Mutating a minibinder against bacterial S-adenosylmethionine decarboxylase

The surface this binder covered was mostly a sheet of strands, with adjoining loops and a short piece of helix, on the bacterial S-adenosylmethionine decarboxylase proenzyme. It offered a mix of aliphatic, aromatic and polar side chains, and the 82-residue minibinder laid two helices across it. Nothing was tested at the bench, so every structure and every effect on binding here is a computed prediction.

Target sequence: MSPLGSHIILEMYDCPPERLDDVACVLDALRTAAKRARSTLLAENHHRFDPQGVTAIALLAESHISIHTWPELGYAAADVFTCGAHTDPQAACEVLVAALGAGRHEQRNMPRGVLPPVRPVRLPRAAEG

Starting binder: DDDDDDDLTEDERERRELRRRKRRIVANLMMSQQDILAGFALLLRELRNDPGMRRRYEEMVEFMKEIRDFTMELIRKILDDN

Here is the predicted structure of the unmutated complex.
């Protein structure tokens, strides 16, 4: 049984800080990711934090893509959530990794619209070595 | 009773399809809002506990409110048939 949606949690490490603090770069990455996911971008919003860092959100007909950046850590976290068999959320993740220049990344794919698992899985904390 | 679509004009059929698409989009956006706000809440807990991050915490709280309003406004526009 195919799930109703696909939810990818993407962790990006060792990103060049200047890309992570560049609003235009982050927004362009989001727009390109939405297009490559075969999704329809309805609206976007962002905030640049003082002194640095960006949070940006793309609202899609198929759900959303979001990203949070910490230039001081070379780290970005993205949330790619798309509903519909026509979408390609993995392609969106590949765009984000490339556009933000991640040296290393990890992702966890979670199908949505399937029966819940018997036991919940705990995610490790970010300080895990 | 099993041929309701056959009784519709082409214009009525198109409007019914549009309403279905809009309802699906709204459902997707409601799910997005829940996920986005939950993620913000987790980030806010981490930022609140770090005195060096007070400005980022305050900015994130305000942005979370802005995103909630922004998403609801988009949903309202989609539900409005002009």
């Amino acid at each position: 049984m195919s799930p109703l949606g696909s939810h990818i949690i993407l962790e990006m490490y060792d990103c060049p800080p200047e890309r992570l603090d560049d609003v235009a770069c982050v927004l362009d990455a989001l727009r390109t990711a939405a297009k490559r996911a075969r999704s329809t971008l309805l609206a976007e919003n962002h905030h640049r934090f003082d002194p640095q860092g960006v949070t940006a959100i793309a609202l899609l007909a198929e759900s959303h893509i979001s990203i949070h950046t910490w230039p001081e850590l070379g780290y970005a976290a993205a949330d790619v959530f798309t509903c519909g068999a026509h979408t390609d959320p993995q392609a969106a993740c590949e765009v984000l990794v490339a556009a933000l220049g991640a040296g290393r990344h990890e992702q966890r794919n979670m199908p949505r619209g399937v029966l819940p698992p018997v036991r919940p899985v705990r995610l490790p904390r970010a300080a895990e070595g | 009773d099993d041929d309701d679509d056959d009784d519709l004009t082409e214009d009525e059929r198109e409007r019914r399809e549009l309403r279905r698409r809009k309802r699906r989009i709204v459902a997707n956006l409601m799910m997005s809002q829940q996920d986005i706000l939950a993620g913000f809440a987790l980030l806010l807990r981490e930022l609140r506990n770090d005195p060096g991050m007070r400005r980022r915490y305050e900015e994130m709280v305000e942005f979370m409110k802005e995103i909630r309003d922004f998403t609801m406004e988009l949903i309202r526009k989609i539900l409005d048939d002009n």

Each mutant was made from, and compared with, the best design up to that point, which I'll call the parent.

The first mutant combined M31F in the first helix with F63Y and L74Y in the second, and it was predicted to bind worse. F31 lay against target F81, as the methionine had. Y63 kept its neighbours, target N45, H46, H47 and T55, and added hydrogen bonds to N45 and the strand backbone. Y74 stayed with target L42 but traded L59 for A43. Losing that leucine contact may have mattered, though no single mutation could be blamed. The starting design remained the parent.

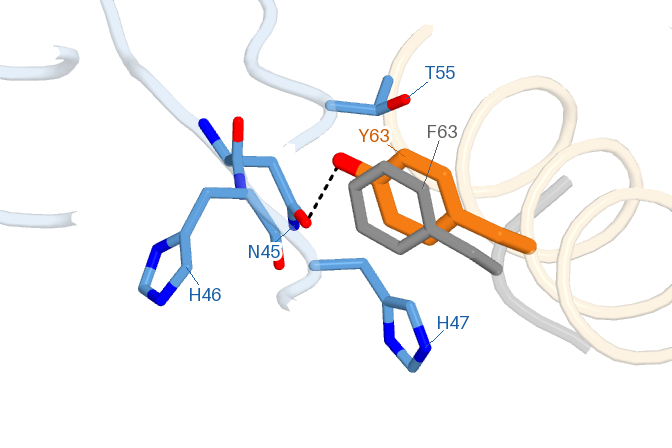
F63Y beside target N45, H46, H47 and T55, with the old side chain gray, the new one orange and the target's residues blue. Dashes in these pictures mark polar contacts in a single prediction; the discussion ignores those that don't recur across predictions.

Following M53Y, in the loop between the helices, the target was expected to be bound far better than by the parent. The methionine had only grazed target E72. Tyrosine rested against both W70 and E72 of the target and hydrogen-bonded to the glutamate. An aromatic ring with a polar tip plausibly suited a spot where a tryptophan sat beside an acid. This mutant became the parent.

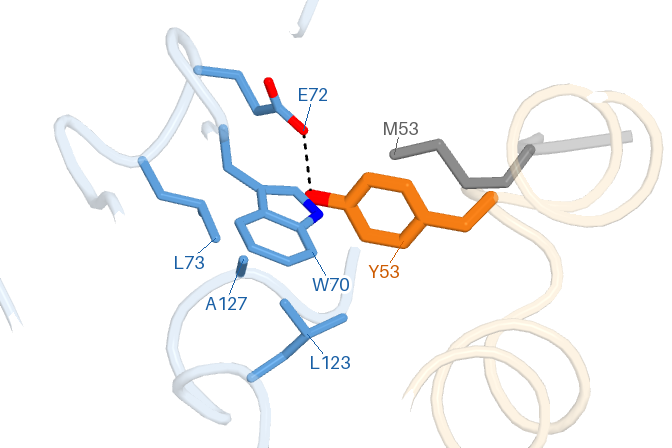
M53Y with target W70, E72, L73 and L123.

Under Y53L together with R55K and E59D, both in the second helix, predicted binding was badly impaired. L53 had no lasting contact with the target. K55 hardly reached target D50, with which the arginine had formed a salt bridge. D59 still touched target F49 but lost the glutamate's hydrogen bonds to H47 and the D50 backbone. Each shorter side chain gave something up, so the damage could have been shared. None was kept.

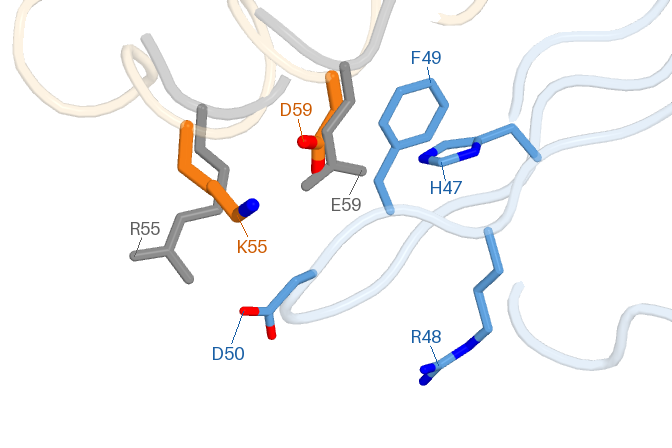
E59D and R55K near target H47, R48, F49 and D50.

Once F63L was made, the binder was expected to grip far more loosely than the parent. The phenylalanine had spread from the second helix over target N45, H46, H47 and T55. With leucine the complex could not be modelled reliably, leaving no new contacts to read. My inference was that this stretch of sheet needed a broad, flat ring to cover it. F63 stayed.

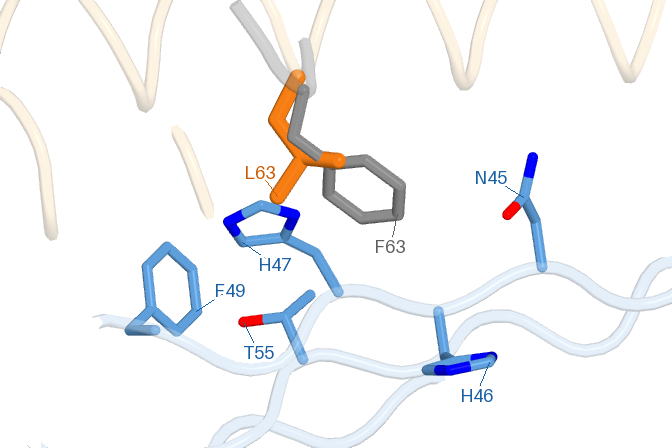
F63L overlaid on the parent's pose, with target N45, H46, H47, F49 and T55.

For D3E, the binding outlook was likely neutral. This position lay in the acidic run at the start of the first helix, and neither residue made steady contact with the target. Adding a methylene while keeping the charge presumably changed little so far from the interface. The parent was retained.

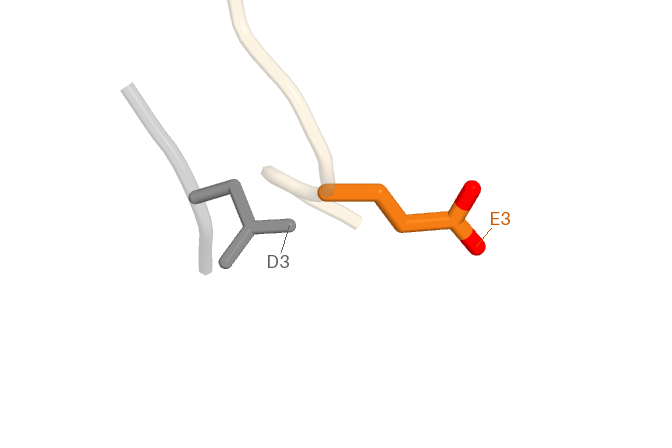
D3E, with the old binder laid onto the new pose and no target residue close enough to draw.

F40L was a probable impairment to binding. From the first helix, the phenylalanine had reached target T55, I57 and H68, whereas leucine met only H68. It was still hydrophobic, but apparently too small to span that part of the sheet, and the mutation was dropped.

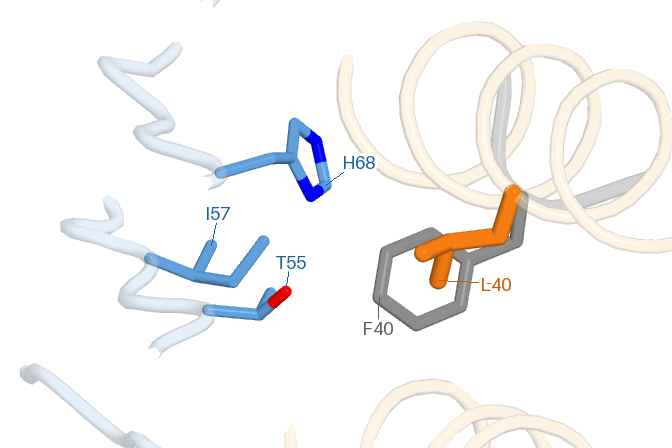
F40L with target T55, I57 and H68.

If R56K were made in the second helix, the prediction went, binding would improve. Lysine did what the arginine had done, lying against target F49 and W70 and hydrogen-bonding to the backbone of T69. Elsewhere, binder L43 gained a contact with target V121. The slimmer side chain may have let the binder settle differently, but the local contacts did not explain the gain. K56 joined Y53 in the new parent.

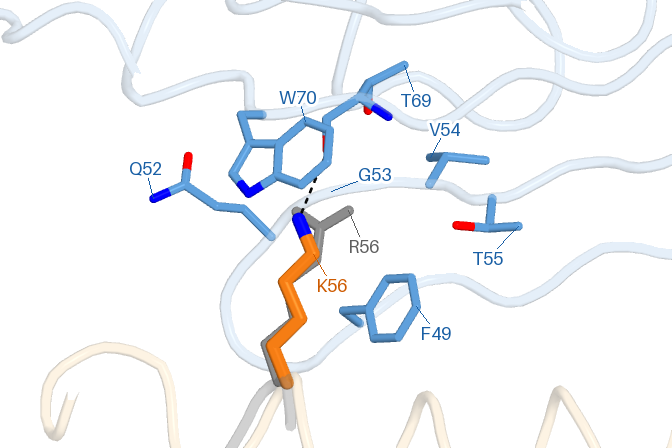
R56K among target F49, Q52, G53, T55, T69 and W70.

Following I25V, A38P and F63Y together, the target was predicted to be bound far worse, and no trustworthy pose emerged. In the parent, I25 had touched target A61, A38 had made no regular contact, and F63 had covered the strand around target H46. Proline in the middle of the first helix was a natural suspect, since it breaks backbone hydrogen bonding, but it was not tested alone. All three were discarded.

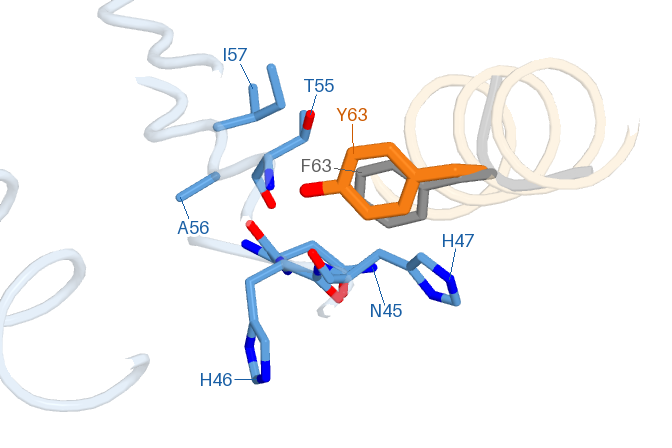
F63Y overlaid on the parent's pose, with target N45, H46, H47, T55, A56 and I57.

Predicted binding under E59I was severely impaired. The glutamate had leaned on target F49 and hydrogen-bonded to H47 and the D50 backbone, despite sitting near the negative charge of D50. Isoleucine removed that like-charge pairing, yet gave no dependable model of the complex. The polar contacts seemed to be worth more than any repulsion cost, and E59 was kept.

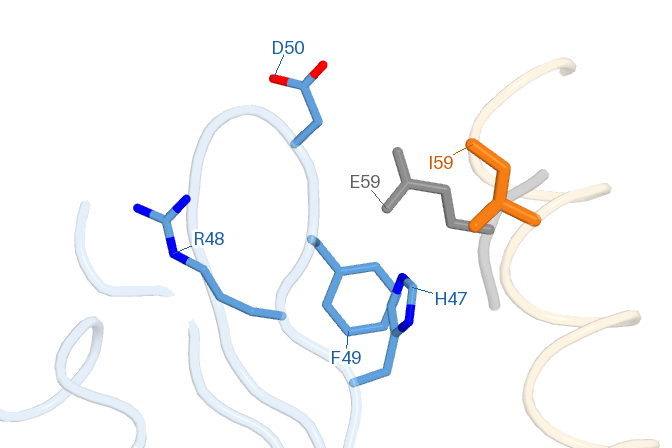
E59I overlaid on the parent's pose, near target H47, R48, F49 and D50.

Once S32A was made in the first helix, the modelled grip was looser than the parent's. The serine had hydrogen-bonded to target S63, including its backbone, and to H64. Alanine stayed against both residues but had no hydroxyl to offer. Binder L43 also lost target V121, and binder Y53 no longer nestled against target E72. The hydroxyl may have helped seat this particular parent, which was left unchanged.

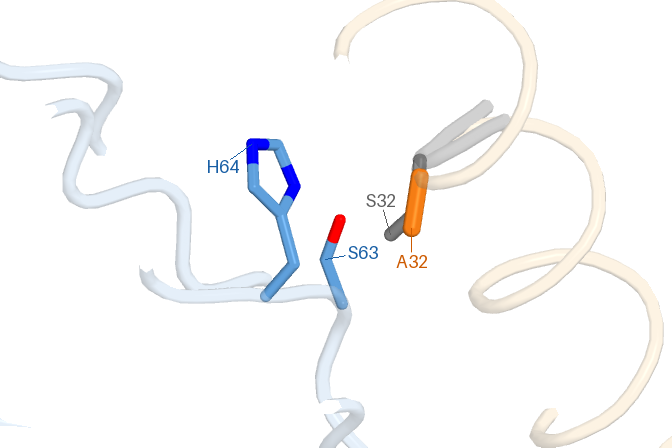
S32A next to target S63 and H64.

The binding outlook for E59T was likely negative, by a wide margin. No reliable pose was found. Threonine could in principle hydrogen-bond, but it was probably too short to reach target H47 and the D50 backbone as glutamate had. That reading also fitted isoleucine, and the bonds lost with aspartate. Polarity alone did not appear sufficient, so the parent stood.

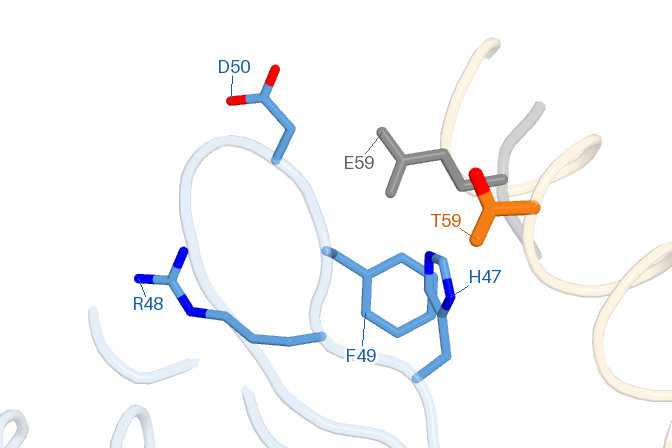
E59T overlaid on the parent's pose, with target H47, R48, F49 and D50.

L43S was a probable impairment to binding, and a large one. The leucine had projected from the first helix into a patch formed by target H68, W70 and V121. Serine held on to none of them. A small polar residue presumably left those largely nonpolar faces uncovered, and it was not carried forward.

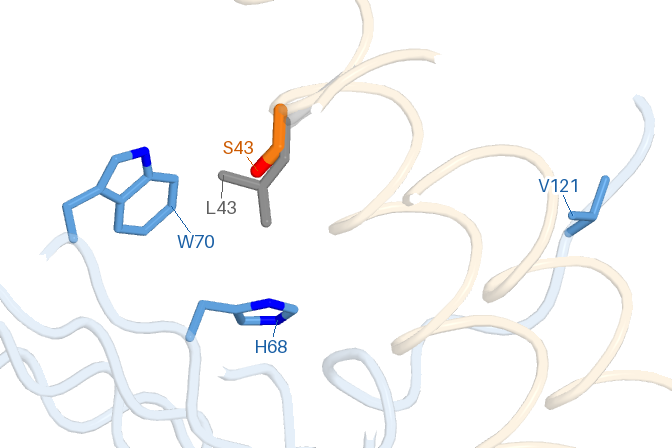
L43S facing target H68, W70 and V121.

If K56I were made, binding would probably be heavily compromised. The lysine had run alongside target F49 and W70 and ended in a hydrogen bond to the T69 backbone, while the isoleucine mutant could not be placed with confidence. Arginine and lysine both had a long, flexible stem and a donor at the tip, which a short, branched hydrocarbon could not supply. That seemed the likeliest explanation, and K56 remained.

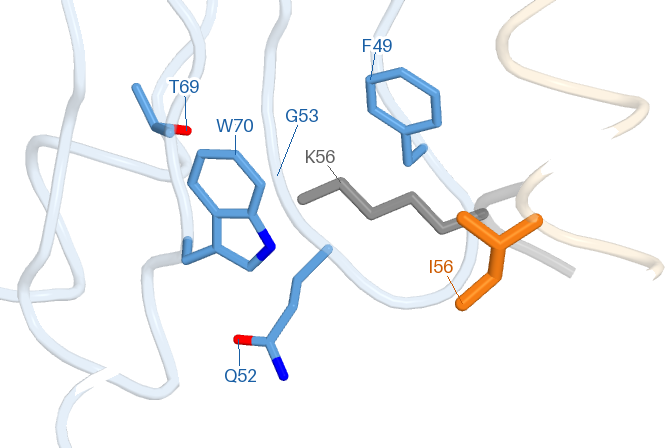
K56I overlaid on the parent's pose, among target F49, Q52, G53, T69 and W70.

Following A38W, the target was expected to be bound far worse than by the parent. The alanine had no persistent target contact and the mutant gave no credible pose, so contacts could not account for this. A bulky indole may have crowded the nearby target surface or disturbed the binder itself. Alanine was retained.

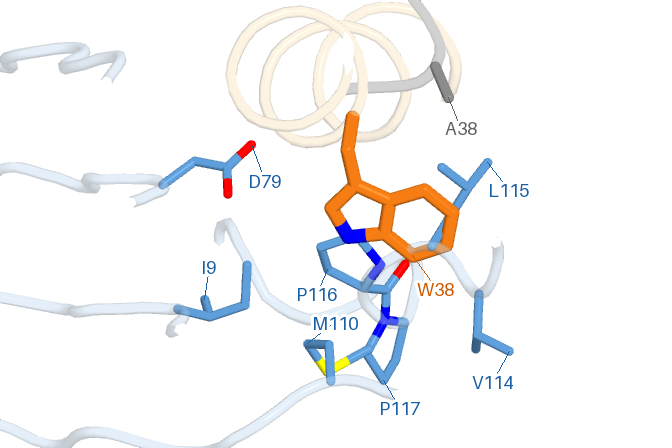
A38W overlaid on the parent's pose, near target I9, D79, M110, V114, L115, P116 and P117.

Computed binding under R55H was greatly impaired. The arginine had lain against target D50 and formed a salt bridge with it, and with histidine the binder's placement was uncertain. Histidine is shorter and mostly uncharged at neutral pH, so it probably could not maintain the pairing. Even lysine had scarcely reached D50 in the earlier combination. R55 stayed.

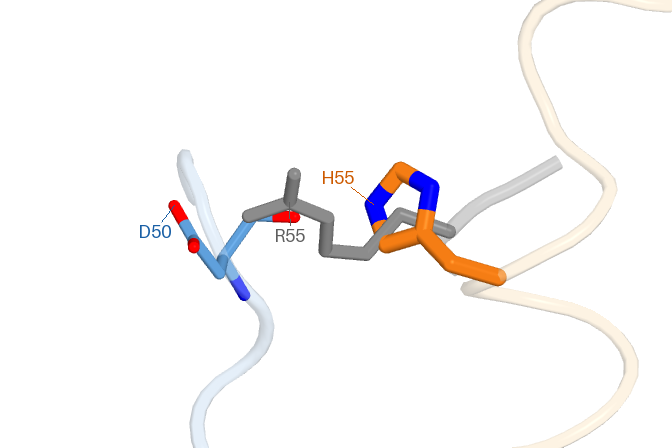
R55H overlaid on the parent's pose, beside target D50.

Once N28F, L29F and L43F were made together in the first helix, the predicted grip was far looser. F28 kept target C83 but lost E62 and the asparagine's hydrogen bond to the A61 backbone. F29 pressed against target L42, L59 and L60, which the leucine had only brushed. F43 kept target H68 and W70 and exchanged V121 for A77. Binder D35 picked up target H7, but binder S32 lost its packing and backbone bond with target S63, and binder T71 lost target L59. The added bulk may have shifted the helices, though the culprit was not isolated. The parent was kept.

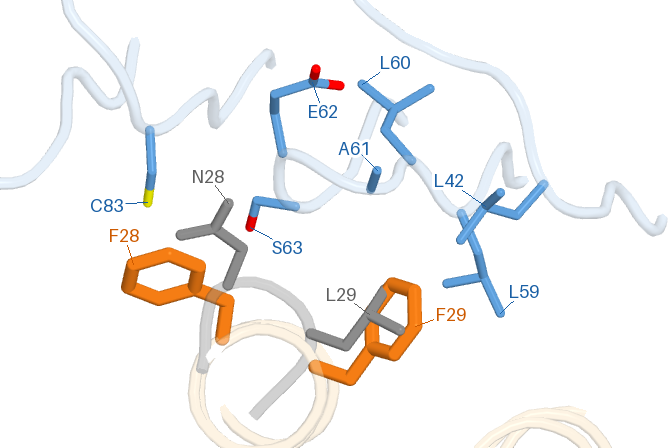
N28F and L29F with target L42, L59, L60, A61, E62, S63 and C83.

For S32A and L42A in the first helix, combined with F70W in the second, the binding outlook was likely positive. A32 again sat against target S63 and H64 without the serine's hydrogen bonds. Binder position 42 stayed marginal, skimming target V118 as leucine and R119 and V121 as alanine. The new tryptophan kept the phenylalanine's contacts with target A43, E44, N45 and L59 and extended to I57. Binder F40 also gained target I57, while binder E66 lost a hydrogen bond to target N45.

Since S32A had hurt on its own, the other mutations presumably offset that cost or changed its setting. Fuller coverage of the sheet by the indole was an appealing explanation, but F70W and L42A were never separated. This mutant became the parent.

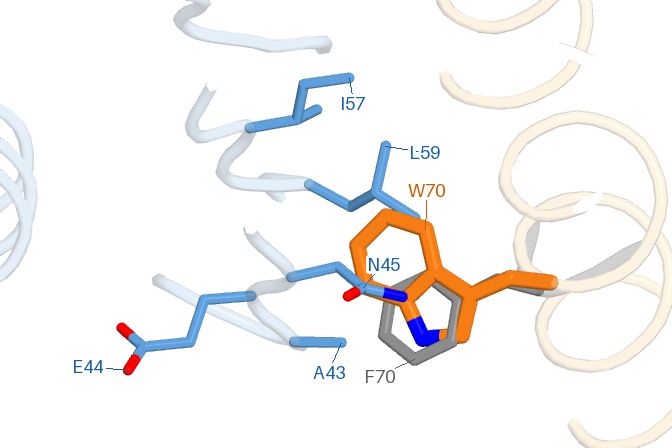
F70W over target A43, E44, N45, I57 and L59.

That design was the best overall. It carried S32A, L42A, M53Y, R56K and F70W, had a confidently modelled interface, and was predicted to bind far better than the starting binder.

Final binder: DDDDDDDLTEDERERRELRRRKRRIVANLMMAQQDILAGFAALLRELRNDPGYRRKYEEMVEFMKEIRDWTMELIRKILDDN

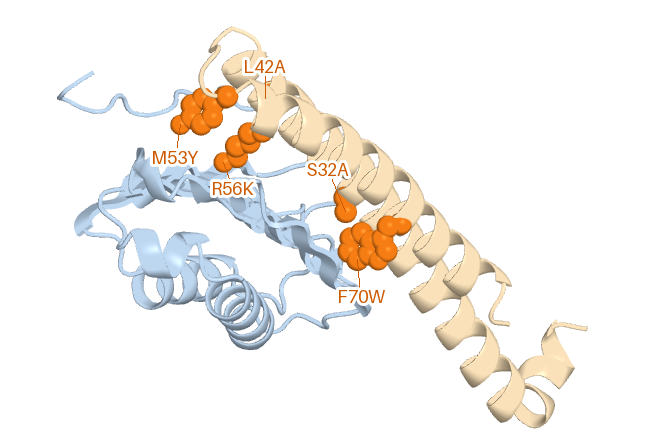
The whole final complex, with the target pale blue, the binder pale orange and the side chains that differ from the start as orange spheres.

Across the target's sheet, the predictions favored broad hydrophobic side chains: phenylalanine at binder positions 40 and 63, leucine at 43 and, as part of a combination, tryptophan at 70. Binder I36, I67 and L74 also covered that surface, though none was tested alone. Around the target's W70, E72 and the loop holding F49 and D50, they favored long side chains with polar ends. These were tyrosine at binder 53, arginine at 55, lysine ahead of arginine at 56, and glutamate at 59, even with a like charge nearby. At binder 32, serine was preferred in the direct comparison, and alanine came through only with other changes.

The predictions argued against shrinking binder positions 40, 43 or 63, and against shorter residues at 55, 56 or 59. They also disfavored tryptophan at 38, the combination that put proline there, and loading 28, 29 and 43 with phenylalanine all at once.